# Reshaping a minibinder for an Acinetobacter invasion associated locus B protein

A phenylalanine on one of the target's helices sits beneath the starting binder's strand and the loop that follows it. The target is an invasion associated locus B family protein from Acinetobacter, and the binder is a 67-residue miniprotein. Nothing here is measured: every structure and outcome comes from computational prediction.

Target sequence: MSKGPISILHVNHQYIVNIGEKHLKDNPAFIHIDNKEILQEREGLFRNGSELIKQFKGGNYAFTRFQNNKKQLIENKISLDGFTDAFNDMEAQFSKLGADRNYSF

Starting binder: QDAEAIEIFKSQIKSNPKLRKFLKEQYKSGSLGKSPFLFFGVKFPLSFSPKLQKKVRKEIKKILKEQ

Predicted complex (target, then binder):
Amino acid sequence: MSKGPISILHVNHQYIVNIGEKHLKDNPAFIHIDNKEILQEREGLFRNGSELIKQFKGGNYAFTRFQNNKKQLIENKISLDGFTDAFNDMEAQFSKLGADRNYSF
Amino acid sequence: QDAEAIEIFKSQIKSNPKLRKFLKEQYKSGSLGKSPFLFFGVKFPLSFSPKLQKKVRKEIKKILKEQ
Repeated sequence: MSKGPISILHVNHQYIVNIGEKHLKDNPAFIHIDNKEILQEREGLFRNGSELIKQFKGGNYAFTRFQNNKKQLIENKISLDGFTDAFNDMEAQFSKLGADRNYSF
Repeated sequence: QDAEAIEIFKSQIKSNPKLRKFLKEQYKSGSLGKSPFLFFGVKFPLSFSPKLQKKVRKEIKKILKEQ
């Protein structure tokens, strides 16, 4: 079954969090971490993802839900184990880009 | 695997007009080339190595030029 992928991009001093794929046009994707409130964005694009990232670091599971372009409901429980380590690695790479300036990733 | 994560990320971009529009804006401004990616929800959180980041960025540029 589909996994309900999550991707994070650090660009232009902000974090972009994208949830899911092949969304039904203009439909929201929903996410909540553990027992916290449900957040949503149209087609899963969170342009101000800092709050989600804070919750990912402090959480155990992310629960996602969206409707794909075949009108199927996709729901996932995604472990956040290892998230902080992966995030720190991404941030270390970002810092090198600013310090080095010899090559863009 | 890394290849699987890359293909899923490409599918996210191809299937999301708002994400494509945002990425085009960053590409035009020159910001996108400094943008590391983190991916999870396939198997485990995955921060792409510098080599894979370069490959991902190249694939993103191809997709954006097709639009």

Replacements are always in the binder, and each candidate is compared with the current lead, initially the starting design.

## L23F and F39L

Q: L23 in helix 2 grazes target L9, and strand residue F39 rests on target P5 and S7. What if they trade side chains?

A: The candidate ranks lower, with no reliable binding pose, so neither replacement can be singled out.

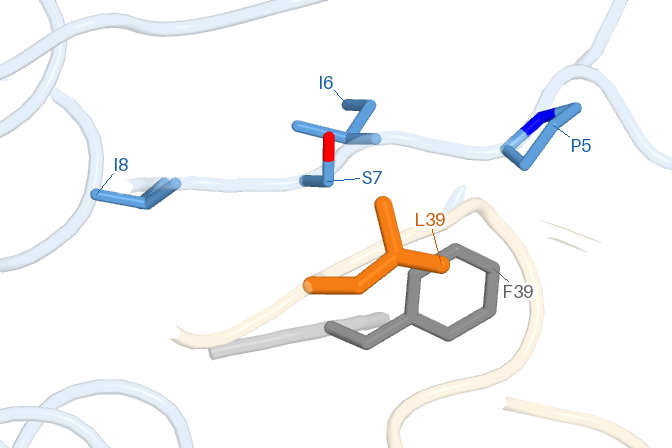
F39L overlaid on the earlier pose near target P5 and S7, with the old side chain gray, the new one orange and target residues blue. These views use one predicted model apiece and draw its polar contacts as dashes; the discussion ignores those that don't recur across predictions.

## L32I and R57K

Q: Loop residue L32 brushes target V11 and F105, while R57 in helix 3 hydrogen-bonds to target Y103 and lies against F105. How do close relatives fare?

A: Predicted affinity decreases, and the pose becomes uncertain. Lysine may not reproduce arginine's flat, hydrogen-bonding tip, though L32I could also be responsible.

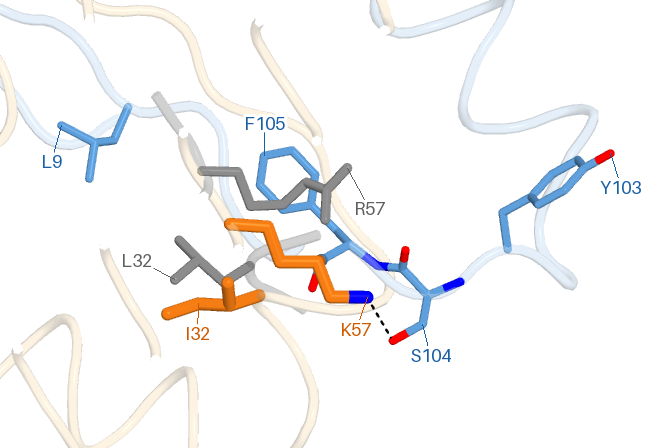
R57K and L32I with target L9, Y103 and F105.

## K18A and P36F

Q: K18 in helix 2 skims target R42, E43, L45 and R47. Strand residue P36 pairs backbones with target H10 and contacts H10, M90 and F94. What do alanine and phenylalanine bring?

A: The pair is predicted to be helpful and becomes the current lead. A18 meets target L45, while F36 keeps the backbone bond and covers target M90, Q93, F94 and L97. Burying more of this largely hydrophobic patch may help, as may removing a charge near arginines.

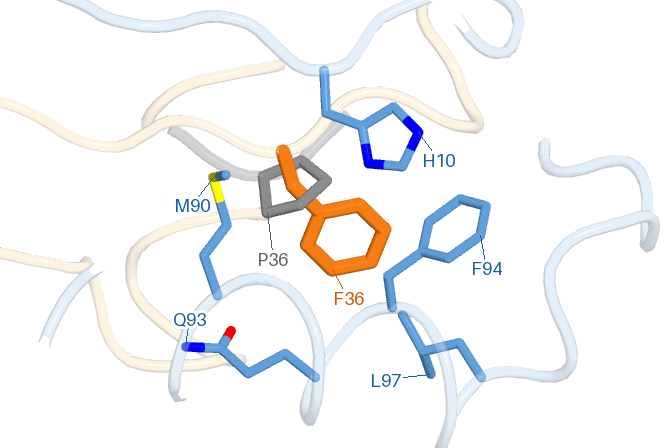
P36F with target H10, M90, Q93, F94 and L97.

## I60V

Q: I60 in helix 3 has no lasting target contact. Does trimming it matter?

A: Predicted affinity increases, and V60 is carried forward. It makes no steady contact either, although binder V42 now reaches target P5. Any effect is presumably indirect.

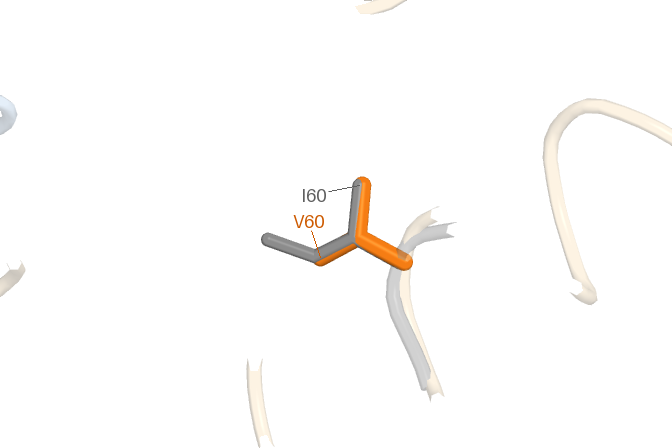
I60V, with no target residue close enough to draw.

## P45A and F48L

Q: In the loop after the strand, P45 sits on target G82 and F83, and F48's backbone bonds to target Q93. Can both be smaller?

A: The candidate ranks far lower. L48 retains the bond, but A45 only grazes the target, and binder V42 leaves target P5. Proline's snug, rigid ring may be what is missed.

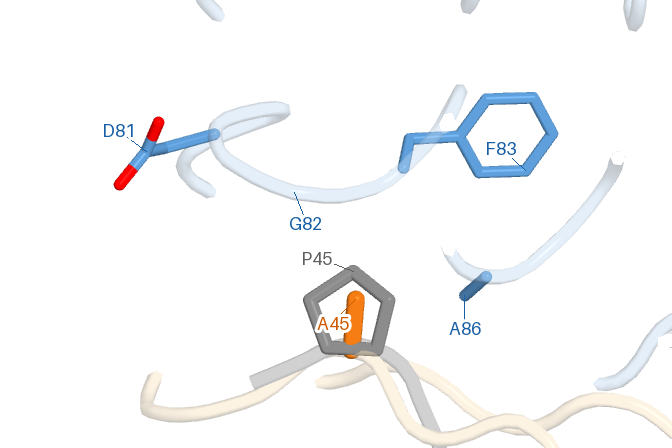
P45A with target D81, G82, F83 and A86.

## S31F and F40V

Q: Loop residue S31 touches target N12. Strand residue F40 pairs with target I6 and fills a pocket of I6, I8, F56, I78, L80 and F83. What if one grows and the other shrinks?

A: The pair is predicted to be tolerated, ranking about level, and is not kept. F31 still touches target N12, while V40 keeps the backbone bond but packs only against target F83. The contacts don't explain why this costs so little.

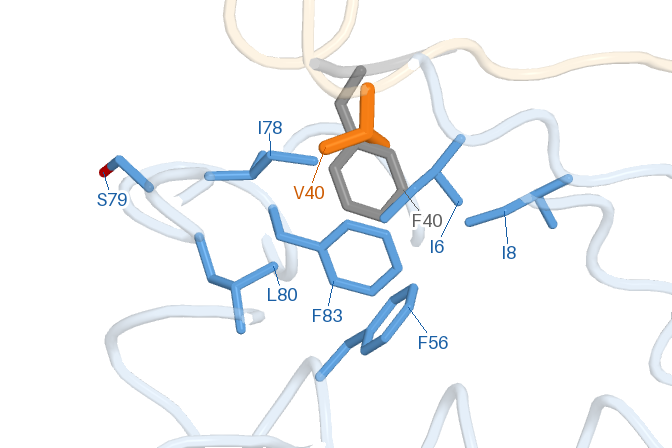
F40V with target I6, I8, F56, I78, L80 and F83.

## S35Q

Q: S35, just before the strand, nestles against target V11. What does a longer polar side chain do?

A: It is predicted to be very damaging. Q35 merely brushes target H10, V11 and F94, and binder F40 loses target I8. Glutamine may be too long here, disturbing how the strand sits.

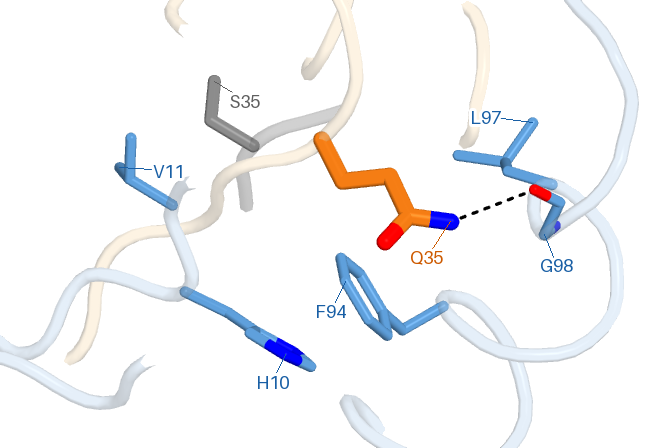
S35Q with target H10, V11 and F94.

## K34M and S49E

Q: Loop residue K34 lightly touches target H10, F94 and Y103, and S49 grazes target Q93. What follows from removing a positive charge and adding a negative one?

A: Predicted affinity is much lower, and no dependable pose emerges. The slight original contacts don't account for it.

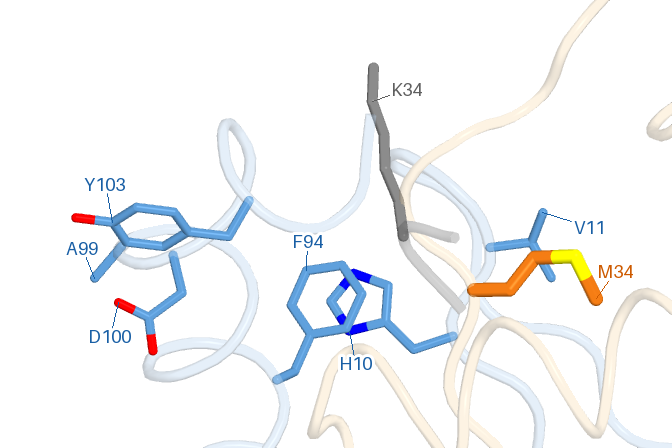
K34M with target H10, F94 and Y103.

## L19R and G41F

Q: L19 in helix 2 leans on target N18, and loop residue G41 skims target I78. How do bulkier residues fare?

A: They are predicted to be very harmful, leaving the pose unresolved. Arginine may be awkward to bury, or the loop may need glycine's flexibility.

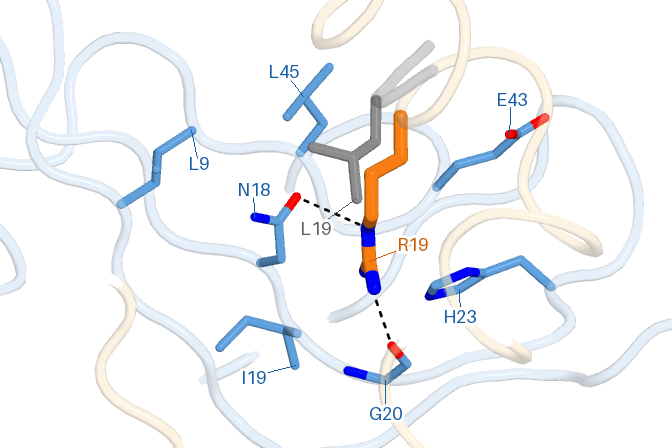
L19R with target L9, N18, E43 and L45.

## I8W, A18L, Q26Y and F37R

Q: I8 in helix 1 contacts target P5, A18 grazes target E43 and L45, Q26 in helix 2 meets target V11, and strand residue F37 covers target L9. What happens when all four change?

A: The candidate ranks far lower, without a credible pose. Placing a charge against hydrophobic target L9 is one suspect among several.

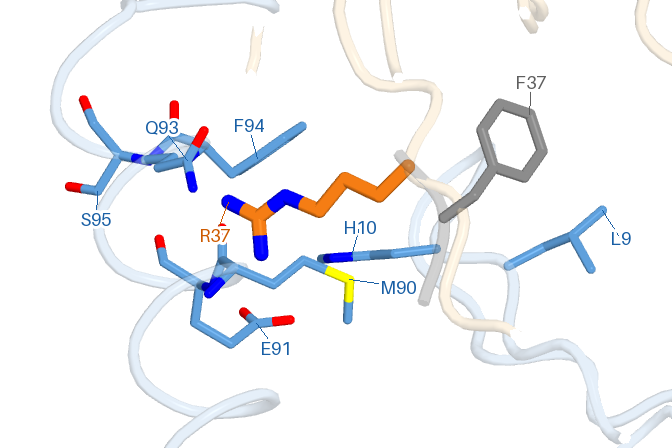
F37R overlaid on the earlier pose near target L9, H10 and M90.

## Q26M

Q: Q26 rests on target V11. How does a nonpolar side chain of similar length compare?

A: Predicted affinity decreases. M26 still rests on target V11, so the contacts offer no explanation.

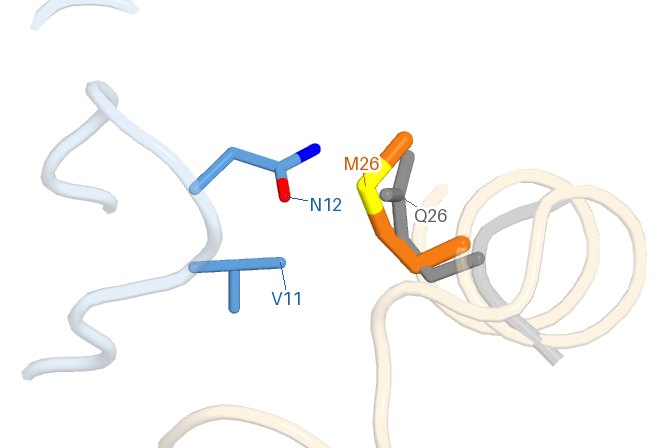
Q26M with target V11 and N12.

## F36Y and F40R

Q: In the current lead, F36 lies on target M90 and F94, and F40 fills the pocket beside target F83. What do more polar residues do?

A: This candidate ranks lower. Both backbone bonds survive, and Y36 also reaches target Q93 and L97, but R40 packs only against target I78. Since valine was tolerated at 40, charge in a greasy pocket seems a likelier problem than lost packing.

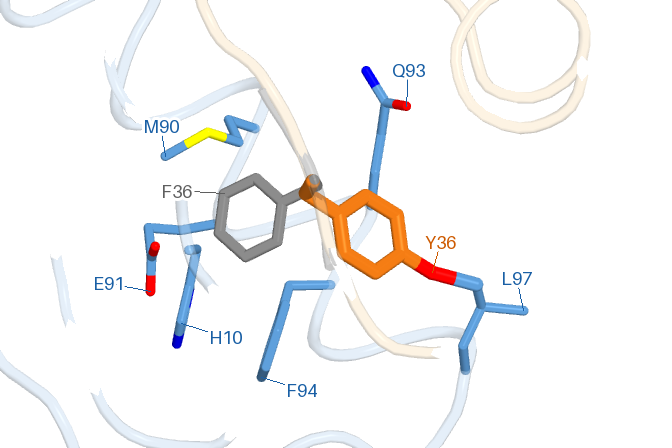
F36Y with target H10, M90, Q93, F94 and L97.

## A18V, L19A, S31T and F39I

Q: A18 skims target E43 and L45, L19 contacts target N18, S31 meets target N12, and F39 now only grazes target I6 and S7. What is the combined effect?

A: Predicted affinity falls sharply, and the model finds no trustworthy pose. Both candidates replacing L19 fare badly, as do both replacing F39, but neither position changes alone.

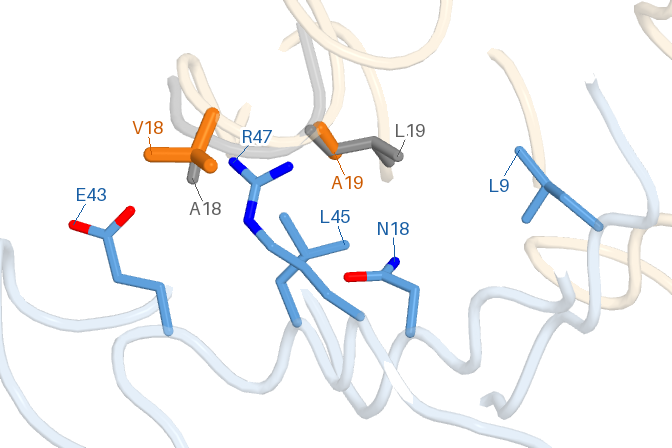
A18V and L19A overlaid on the earlier pose near target N18, E43 and L45.

## S15T, A18V, L23K and S47V

Q: S15 in helix 1 bonds to target K22's backbone, A18 lies near target L45, and L23 now contacts target L9. Loop residue S47 hydrogen-bonds to target D89, M90 and Q93. How does this set rank?

A: Far lower, with no settled pose. Valine cannot make serine's side-chain hydrogen bonds, and lysine is a poor match for target L9, so either may contribute.

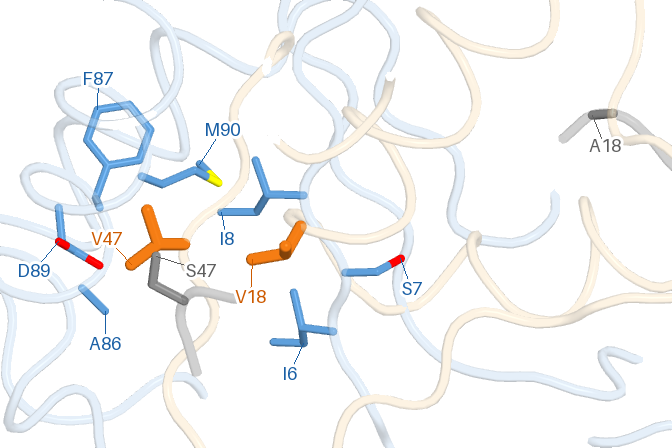
S47V and A18V overlaid on the earlier pose, with target A86, D89 and M90.

## F9H, F36W, S47L and S49T

Q: F9 in helix 1 covers target S7 and L9, F36 lies on target M90 and F94, S47 bonds to target D89 and Q93, and S49 brushes Q93. What do these replacements bring?

A: Together they are predicted to be very damaging. W36 spreads to target I8, Y15 and F87 and bonds to H10 and E91, while T49 still brushes target Q93. However, H9 and L47 make no steady contact, and binder I8 and Q12 lose their hold on target P5. Helix 1 appears to loosen.

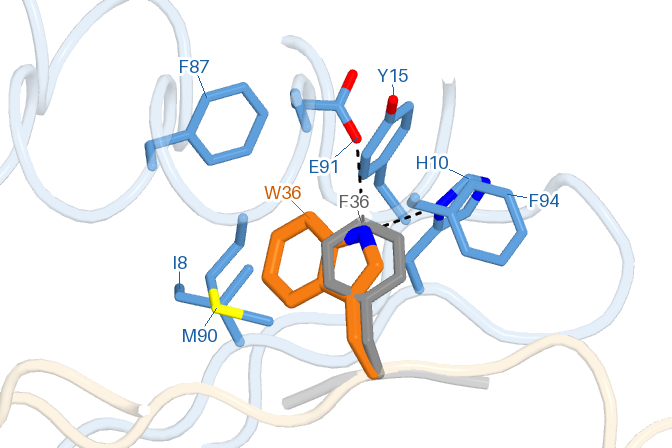
F36W with target I8, H10, Y15, F87, E91 and F94.

## G33D, F36L, V42T and F44G

Q: Loop residues G33 and F44 have no steady partners, F36 lies on target M90 and F94, and V42 touches target P5. How does this combination fare?

A: Predicted affinity is higher, and all four enter the current lead. L36 keeps the backbone bond and contacts target M90, Q93 and F94, suggesting that an aromatic ring is unnecessary. D33 and T42 have no steady partners, G44 grazes target S79, and binder S47 loses some bonds. The contacts don't reveal the source of the gain.

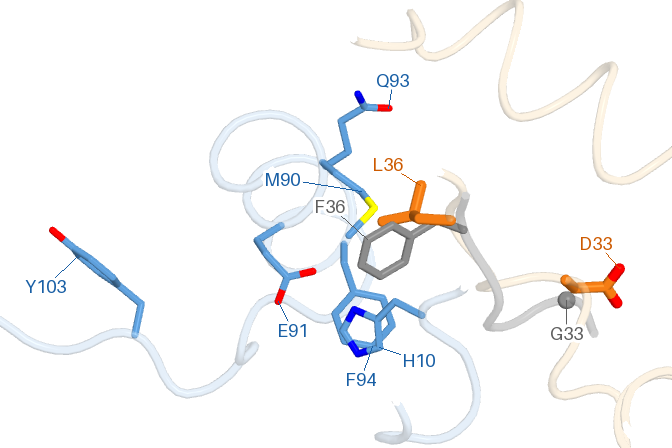
F36L and G33D with target H10, M90, Q93 and F94.

## K34R

Q: K34 now skims target H10, F94 and L97. What does a different positive side chain do?

A: It is predicted to be advantageous and is kept. R34 sits near the like-charged target R101, which doesn't explain the result, though arginine offers more ways to hydrogen-bond.

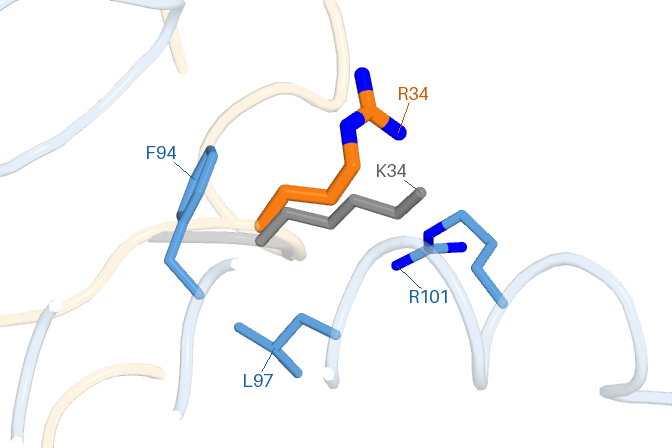
K34R with target F94, L97 and R101.

## I8A and F48L

Q: I8 contacts target P5, and F48's backbone bonds to target Q93. What if both shrink?

A: The candidate ranks higher and becomes the current lead. A8 only grazes target E21, L48 keeps the bond, and binder F40 regains target I8, perhaps because the strand settles differently. F48L's presence here points toward P45A as the earlier culprit, although the backgrounds differ.

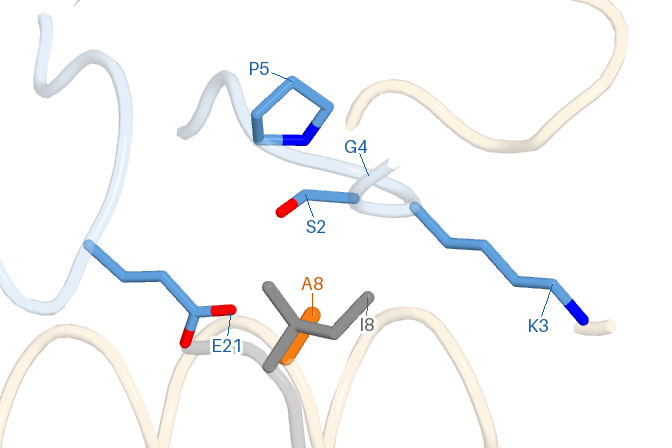
I8A with target K3, P5 and E21.

## What this target wants

That last candidate is the best overall, ranking far higher than the start, with a confidently predicted interface. It carries I8A, K18A, G33D, K34R, P36L, V42T, F44G, F48L and I60V.

Final binder: QDAEAIEAFKSQIKSNPALRKFLKEQYKSGSLDRSLFLFFGTKGPLSLSPKLQKKVRKEVKKILKEQ

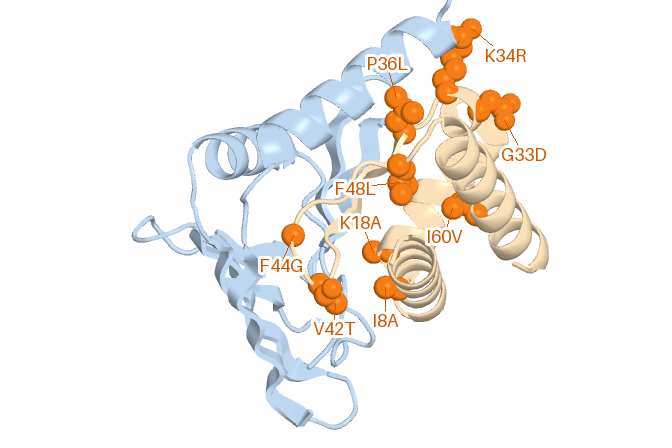
The final complex, with the target pale blue, the binder pale orange and side chains that differ from the start as orange spheres.

The predictions favor a binder strand whose residues 36, 38 and 40 pair backbones with target H10, I8 and I6. Hydrophobic side chains suit it: L36 on target M90, F94 and L97, L38 on target F83, A86 and F87, and F40 in the pocket beside F83, where valine also appears tolerable.

Binder F9, F37 and F22 cover target L9, V11 and I16, while polar S11, Q12, S15 and N16 hydrogen-bond to target E21, S7, K22 and E43. Around the strand, the predictions favor small S35 against target V11, proline at 45 on target F83, and arginine at 34, which in the final model bonds to target L97's backbone. Glutamine is preferred over methionine at 26.

The clearest thing to avoid is glutamine at 35. Charges at binder positions 19, 23, 37 and 40 and the loss of F9, F39 or P45 also look unfavorable, although each was tried only alongside other replacements.